# Side-chain choices in a minibinder interface

The target was 2-amino-4-hydroxy-6-hydroxymethyldihydropteridine pyrophosphokinase from Burkholderiales.

Target sequence: MSVRAYIGLGANLGDGPATLRAVLAEISALPGVRRCEASPFYRSAPVEASGPDFTNAAAALDTTLTPLELLDALLDLERSHGRQRPYKNAPRTLDLDLLIYGDLVMDTPRLVLPHPRLHERAFVLYPLRDIAPTLRFAQGAYCDLLRALDDQAIERL

Starting binder sequence: GFEFYPNGAIAVIKPDGNIVVYNDEASKIVAKLYLRLRRRAPREGREPTREQRRRLFRLLLRLRREAAQ

Predicted complex (target, then binder):
């Protein structure tokens, strides 16, 4: 039986949209992933570091992978897209976050689900709303959460 | 629009901007046909025509429907 999982995607080096399109194709090819649907892409400002803007998206997967198997697959993809560090403290090319896995609540050293900070990030909530407008969060509805985040620069591409 | 990938994935951009990514046996068949058309195109017009791409998409939908039965 498959489970609906939601992934956050971000890229800020090179051609971000091309990177995210390639990553979505790779996610769709993972063993145990049966469906892959993604939001439109967004541009956001870096939150904690200087550097180029991010390209962000969210994806919905139907998967038979366990949460930890899915996490490991995402980490492998990140490594394949971000192995090179041309200088100390260079930013990563690709960030993939497991946001939600069905109705599962998990709090372990390797994985916390739902992702503990998703409700604080406009660059997660806007794309997630495009593909999953009916999701509910303990912290509030999309409109209330996004109103509180109006200081986070973001635009749909 | 449509985007075809070497691994056999086909990304379809819906009118609302959301993207569906197919990567099943049907999409792999269609992606191979796309790549063959690309190789045969004149050098200055390397992309398959809009009509060829629409025919490939209709084929994708037919193959997926047949596989589901």
């Amino acid at each position: 039986m498959s489970v609906r999982a939601y992934i956050g995607l971000g890229a800020n080096l090179g051609d971000g949209p091309a990177t995210l399109r390639a990553v979505l194709a790779e996610i769709s090819a993972l063993p145990g992933v049966r469906r892959c649907e993604a939001s439109p892409f967004y541009r956001s400002a870096p939150v904690e570091a200087s550097g180029p803007d991010f390209t962000n998206a969210a994806a919905a997967l139907d998967t038979t992978l366990t949460p930890l198997e899915l996490l490991d697959a995402l980490l492998d993809l990140e490594r394949s897209h971000g192995r090179q560090r041309p200088y100390k403290n260079a930013p990563r090319t690709l960030d993939l976050d497991l946001l939600i896995y069905g109705d599962l609540v998990m709090d372990t050293p390797r994985l916390v689900l739902p992702h503990p900070r998703l409700h604080e990030r406009a660059f997660v909530l806007y794309p997630l709303r495009d593909i999953a407008p009916t999701l509910r969060f303990a912290q509030g509805a999309y409109c209330d959460l996004l109103r509180a985040l109006d200081d986070q620069a973001i635009e749909r591409l | 629009g449509f985007e075809f990938y070497p691994n056999g994935a086909i990304a379809v951009i819906k009118p609302d901007g959301n993207i569906v990514v197919y990567n099943d046996e049907a999409s792999k068949i269609v992606a191979k046909l796309y790549l063959r058309l690309r190789r045969r195109a004149p050098r200055e017009g390397r992309e398959p025509t809009r009509e060829q791409r629409r025919r490939l998409f209709r084929l994708l939908l037919r193959l997926r429907r047949e596989a589901a039965q």

Every structure and binding outcome described here was predicted by computation, not measured.

## The binder's strands

Round 1 made Y5M+K14Y, which ranked far worse than the starting design. Binder Tyr5, on the first strand, had rested against Arg21 and Ala25 of a target helix, while Lys14, on the second, had formed a salt bridge with target Glu37. The variant had no reliable pose, and losing either the ring or the charge could have been responsible.

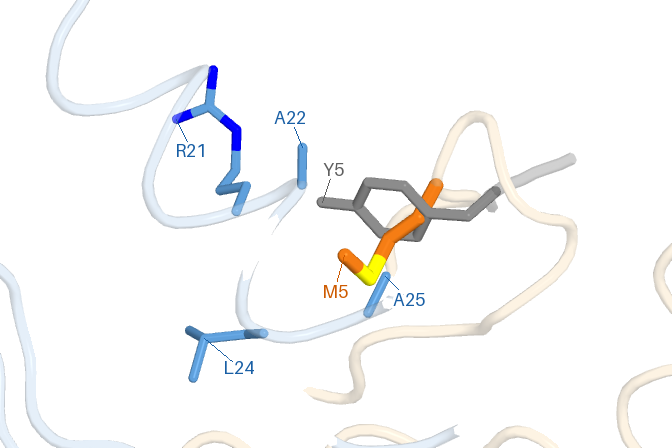
Y5M laid onto the earlier pose, with the old side chain gray, the new one orange and target Arg21, Ala22, Leu24 and Ala25 blue. Each close-up shows one of several predicted models, with close polar atoms joined by dashes; the discussion ignores those that don't recur across predictions.

In round 2, K14R+I19W was expected to hurt greatly. Binder Ile19, on the third strand, had shared a backbone hydrogen bond with target Ala38 and touched target Phe41. No dependable complex emerged. Since arginine preserved the positive charge, the bulky tryptophan seemed the likelier cause.

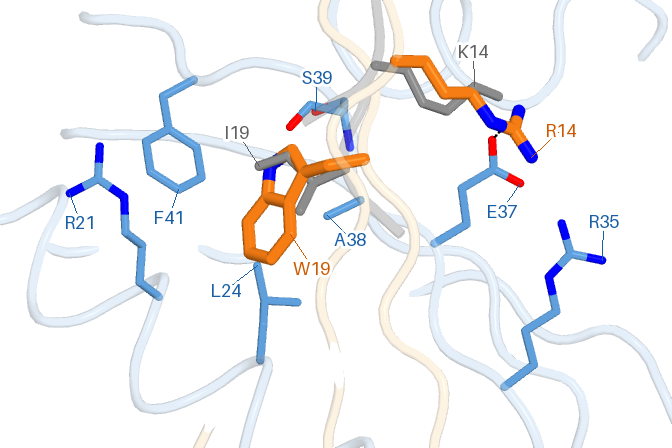
K14R+I19W with target residues including Glu37, Ala38 and Phe41.

Round 3 tried K14Y+V21I and ranked worse. Binder Val21 had sat against target Ser28 and Cys36, hydrogen-bonding to the latter's backbone. The mutations enlarged this side chain and removed the charge facing target Glu37, but the uncertain pose left their effects unresolved.

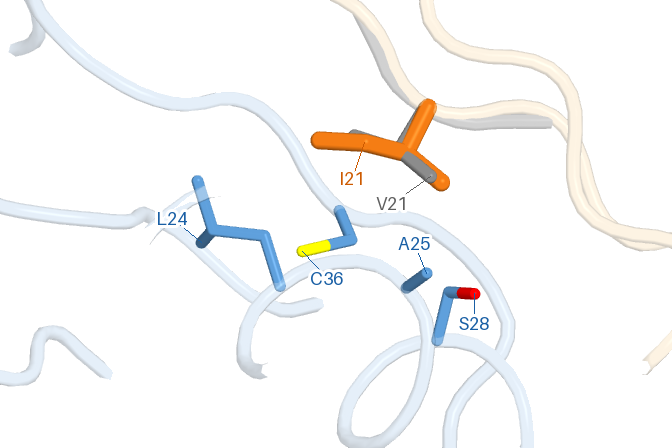
V21I beside target Leu24, Ala25, Ser28 and Cys36.

E3Q+K14H ranked far worse in round 4. Binder Glu3 and Lys14 had formed salt bridges with target Arg21 and Glu37, respectively. Glutamine is neutral and histidine mostly so, and lost charge pairing may explain why the binder could not be placed with confidence.

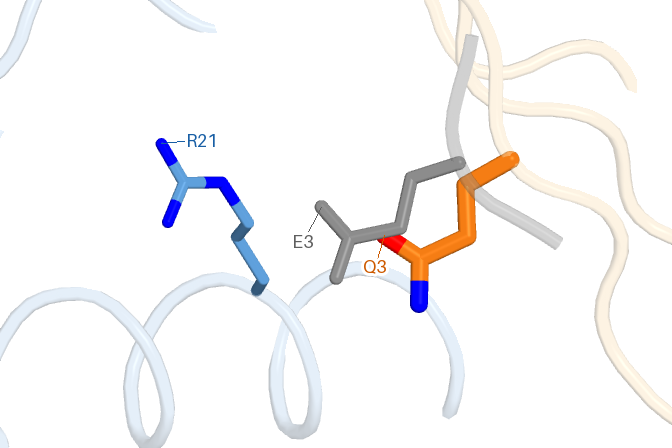
E3Q beside target Arg21.

Round 5, I19Y+V21M, was also expected to hurt greatly. Both original residues had bonded to the target backbone, at Ala38 and Cys36. Such pairing holds two chains close together, so larger side chains may have fitted poorly, although no reliable pose showed how.

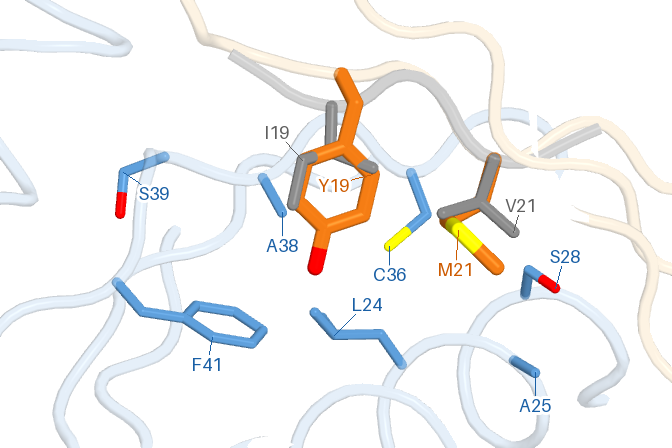
I19Y+V21M with target residues including Ser28, Cys36, Ala38 and Phe41.

With A9Y+V20G, round 6 ranked far worse. Binder Ala9 had lain against target Ala25, and binder Val20 against target Glu37. The variant's placement was uncertain. Tyrosine might have crowded the target helix, while glycine, which favors strands much less than valine does, might have loosened the third strand.

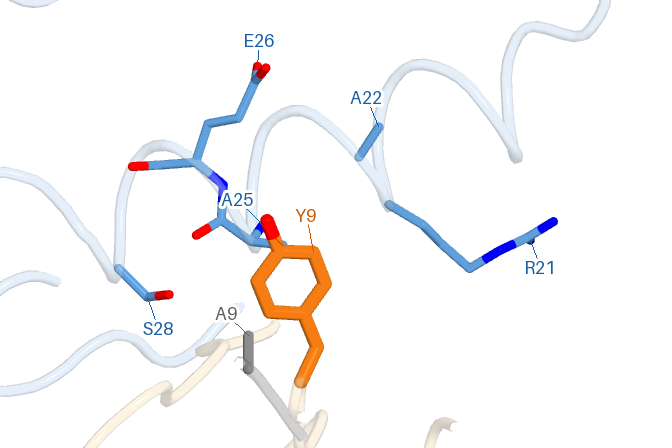
A9Y laid onto the earlier pose, with target Arg21, Ala22, Ala25, Glu26 and Ser28.

Round 7 made I19G alone and ranked far worse. Glycine could in principle keep the backbone bond to target Ala38, but it had no side chain to offer target Phe41. The lack of a convincing complex suggested that isoleucine mattered for packing, strand stability or both.

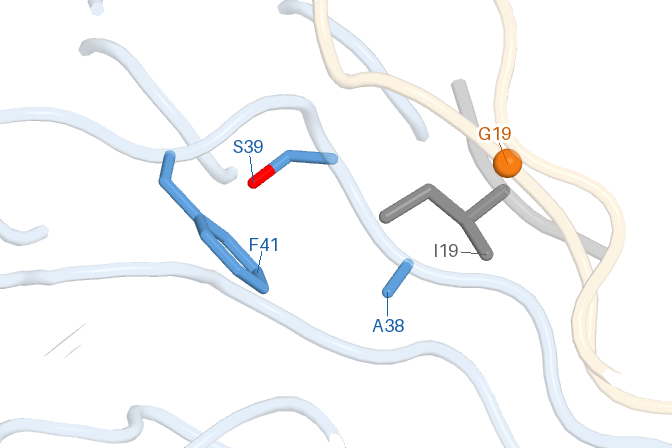
I19G laid onto the earlier pose, with target Ala38, Ser39 and Phe41.

In round 8, V20I left the ranking essentially unchanged. Isoleucine leaned on target Glu37 as valine had. Both are beta-branched residues suited to strands, and the extra carbon apparently added little. The starting sequence remained the best design so far.

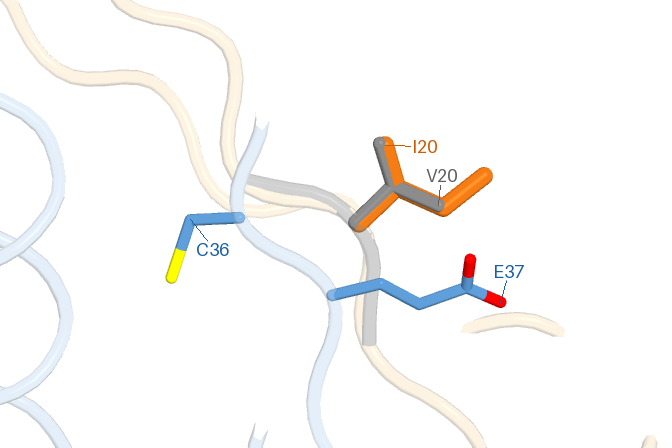
V20I beside target Cys36 and Glu37.

## The loops flanking the third strand

Round 9 introduced P15D+L33A, which ranked worse. Neither binder position, one in a loop and one in the first helix, had a steady target contact before or after. The interface contacts therefore did not explain the result.

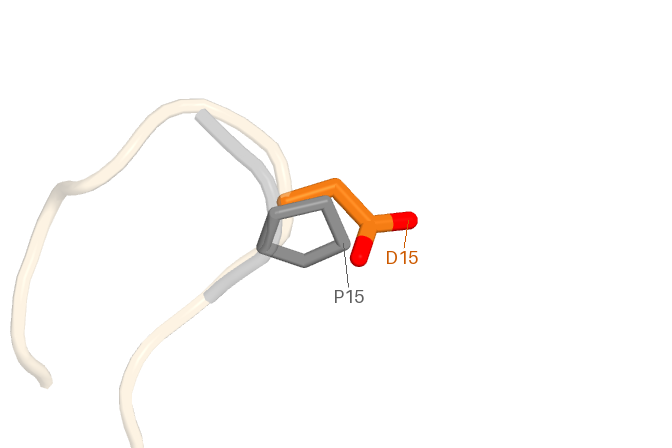
P15D, with no target residue close enough to be drawn.

N23Y, in round 10, was expected to help. Binder Asn23, in the loop after the third strand, had hydrogen-bonded to target Ser28 and touched both Ser28 and Ala29. Tyrosine lost the bond but kept the packing, suggesting that a broad ring covered these small helix residues more effectively. This variant became the best design so far.

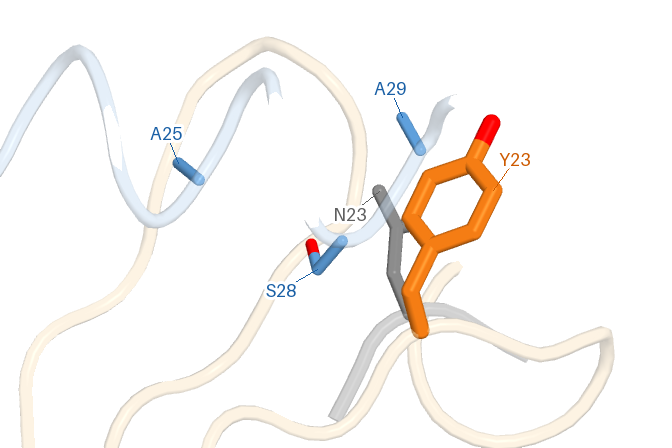
N23Y beside target Ala25, Ser28 and Ala29.

## The target helix and the paired strands

Round 11 added I19F, which ranked far worse than the Tyr23 design. Like isoleucine, phenylalanine bonded to the backbone of target Ala38 and touched Ala38 and Phe41, and it also reached target Leu24. Lost contacts thus could not explain the result. The ring may have suited the space or the strand less well than a beta-branched side chain.

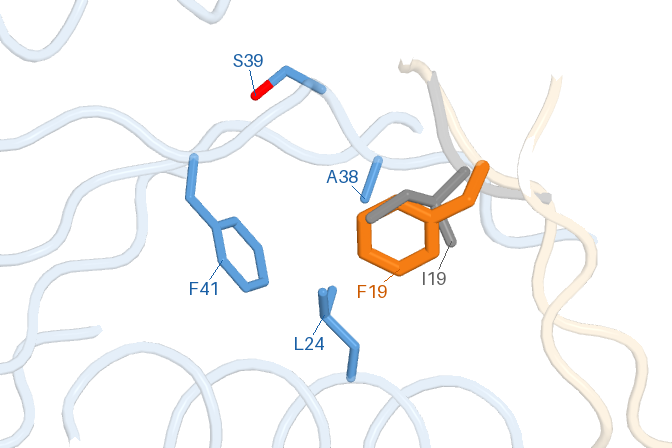
I19F with target Leu24, Ala38, Ser39 and Phe41.

In round 12, A9G+I19M was expected to hurt greatly. It removed the binder methyl group facing target Ala25 and put a flexible, unbranched chain where Ile19 had met target Ala38 and Phe41. Either could have loosened the fit, and no trustworthy pose was obtained.

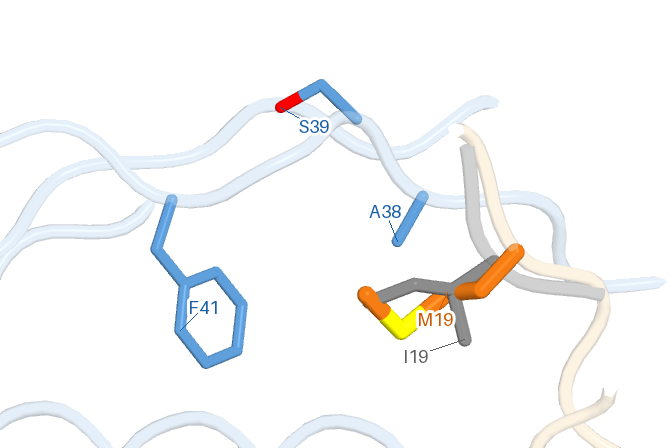
I19M beside target Ala38, Ser39 and Phe41.

Y5F+V21L ranked better in round 13. Binder Phe5 kept tyrosine's packing against target Arg21 and Ala25, so the hydroxyl appeared dispensable. Binder Leu21 retained valine's contacts with target Ser28 and Cys36, including the backbone bond, and extended to the hydrophobic target Leu24. Neither mutation could be credited separately, and both joined Tyr23 in the best design so far.

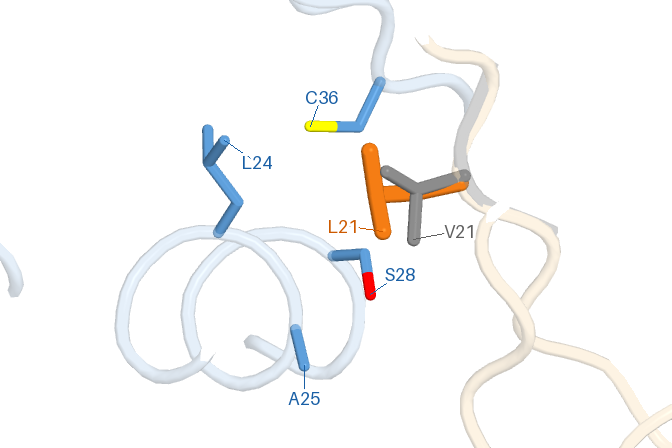
V21L with target Leu24, Ala25, Ser28 and Cys36.

Round 14 tested E3M+G17W and ranked far worse. Methionine could not preserve the salt bridge to target Arg21, and tryptophan added great bulk where binder Gly17 had only grazed target Ser39, Pro40 and Arg156. With the pose uncertain, lost charge and crowding were both plausible causes.

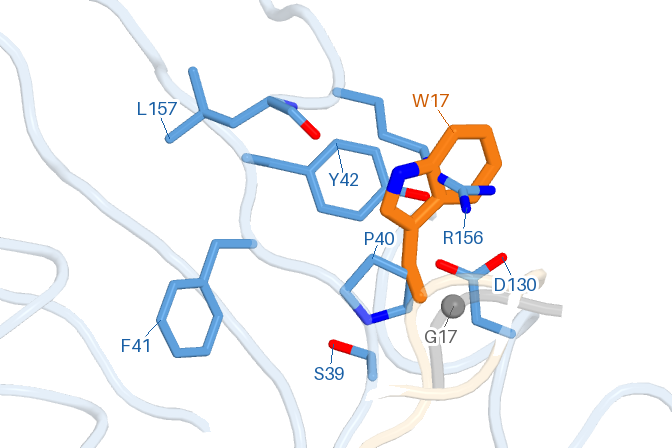
G17W laid onto the earlier pose, with target residues including Ser39, Pro40 and Arg156.

G17I+I19Y, in round 15, likewise ranked far worse. It enlarged both the binder's glycine near target Pro40 and its isoleucine against target Phe41, and gave no reliable complex. This end of the third strand may have had little spare room, or needed a backbone shape that glycine adopts easily.

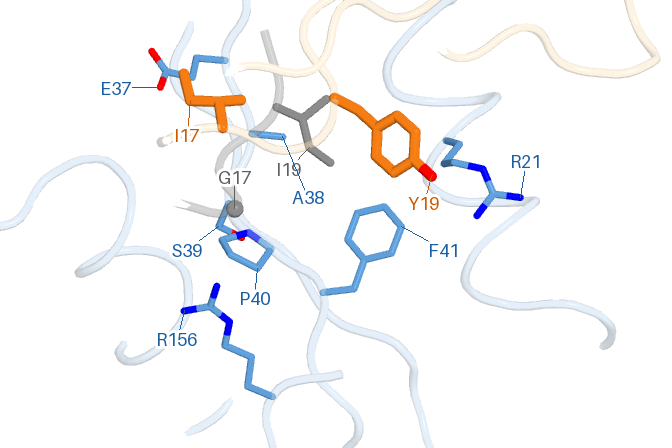
G17I+I19Y laid onto the earlier pose, with target residues including Ala38, Pro40 and Phe41.

Round 16 made the reversal Y23N, which was expected to hurt. Asparagine regained its hydrogen bond to target Ser28 and still touched Ser28 and Ala29, while binder Leu21 shifted its packing from target Ser28 to Ala25. As in round 10, the ring appeared more valuable than the hydrogen bond, and Tyr23 stayed.

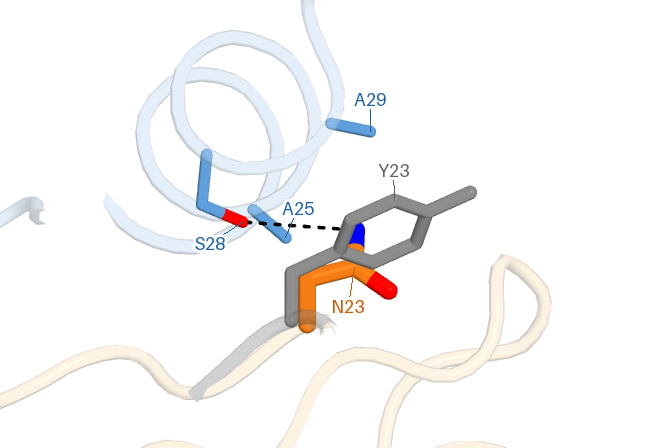
Y23N beside target Ala25, Ser28 and Ala29.

## The third strand and the binder's helices

In round 17, N18R+P42R ranked better. Binder Asn18 had hydrogen-bonded to the backbone of target Asp130, whereas Arg18 lay against target Pro40, perhaps using the nonpolar part of its long side chain. Position 42, in the binder's first helix, had no steady target contact with either residue. The salt bridge from binder Lys14 to target Glu37 disappeared, suggesting that it was not essential here. Both mutations were carried forward, their separate contributions unknown.

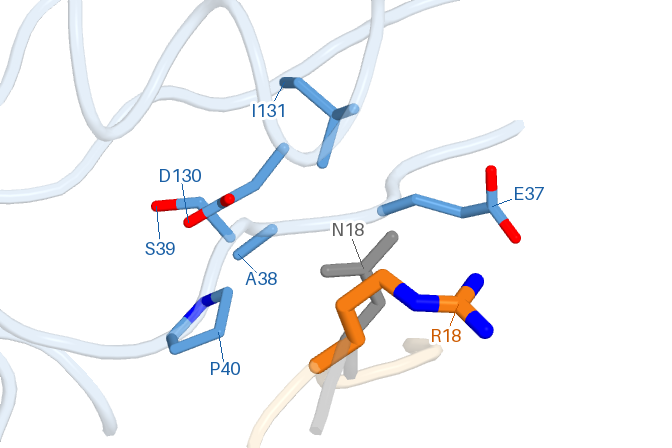
N18R with target residues including Ser39, Pro40 and Asp130.

L21V+L60F, in round 18, was expected to help. Binder Val21 kept leucine's contacts with target Leu24, Ser28 and Cys36, while position 60, in the binder's second helix, made no steady target contact before or after. The contacts did not explain the gain or establish valine as preferable to leucine. Both mutations entered the best design so far.

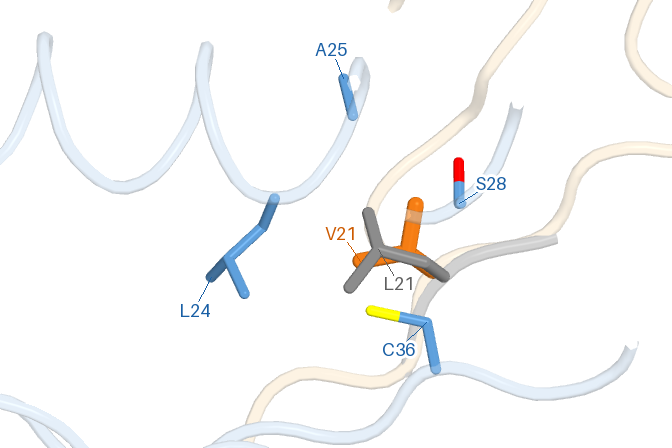
L21V with target Leu24, Ala25, Ser28 and Cys36.

Round 19 made R18V+I19H and ranked worse. Where binder Arg18 had packed against target Pro40, valine only brushed Ala38, Ser39 and Pro40. Binder His19 kept the backbone bond to target Ala38 and the contact with Phe41, and binder Asn7 gained packing against target Ala25. The shorter reach at position 18 or the polar ring at 19 could have accounted for the decline.

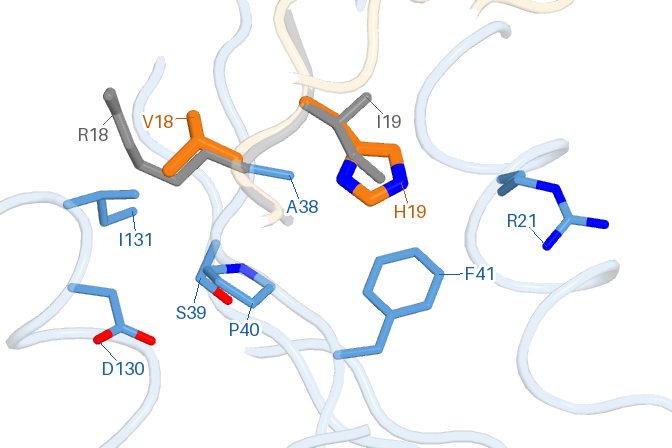
R18V+I19H with target residues including Ala38, Ser39, Pro40 and Phe41.

## The whole interface

The best design overall came from round 18. It carried Y5F+N18R+N23Y+P42R+L60F, ranked far better than the start and had a confidently predicted interface.

Final binder sequence: GFEFFPNGAIAVIKPDGRIVVYYDEASKIVAKLYLRLRRRARREGREPTREQRRRLFRLFLRLRREAAQ

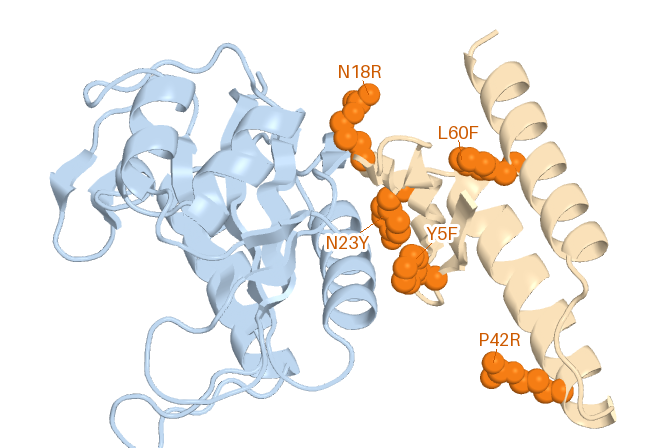
The final complex, with the target pale blue, the binder pale orange and side chains that differ from the start as orange spheres.

The predictions favored a binder whose third strand paired with the backbone of target Ala38 and Cys36 through positions 19 and 21. Isoleucine was preferred at 19, against target Phe41: glycine and phenylalanine each ranked far worse alone, and every double mutation replacing it also ranked lower. Valine or isoleucine served at binder position 20, and valine or leucine at 21.

Against the target helix, the favored binder offered an aromatic ring at position 5, a small Ala9, an acidic Glu3 opposite target Arg21, and Tyr23 over target Ser28 and Ala29. Tyr23 was the only gain demonstrated by a single mutation. Binder Asn7 and Asp16 supplied hydrogen bonds to target Ala25 and Arg156, and the long Arg18 reached target Pro40.

The predictions disfavored variants with bulky residues at binder positions 9 or 17, glycine at 9 or 20, or no negative charge at 3, although those cautions came only from paired mutations. They favored compact, strand-forming side chains along the paired backbone and aromatic rings against the helix, and an added contact or hydrogen bond did not by itself ensure a better ranking.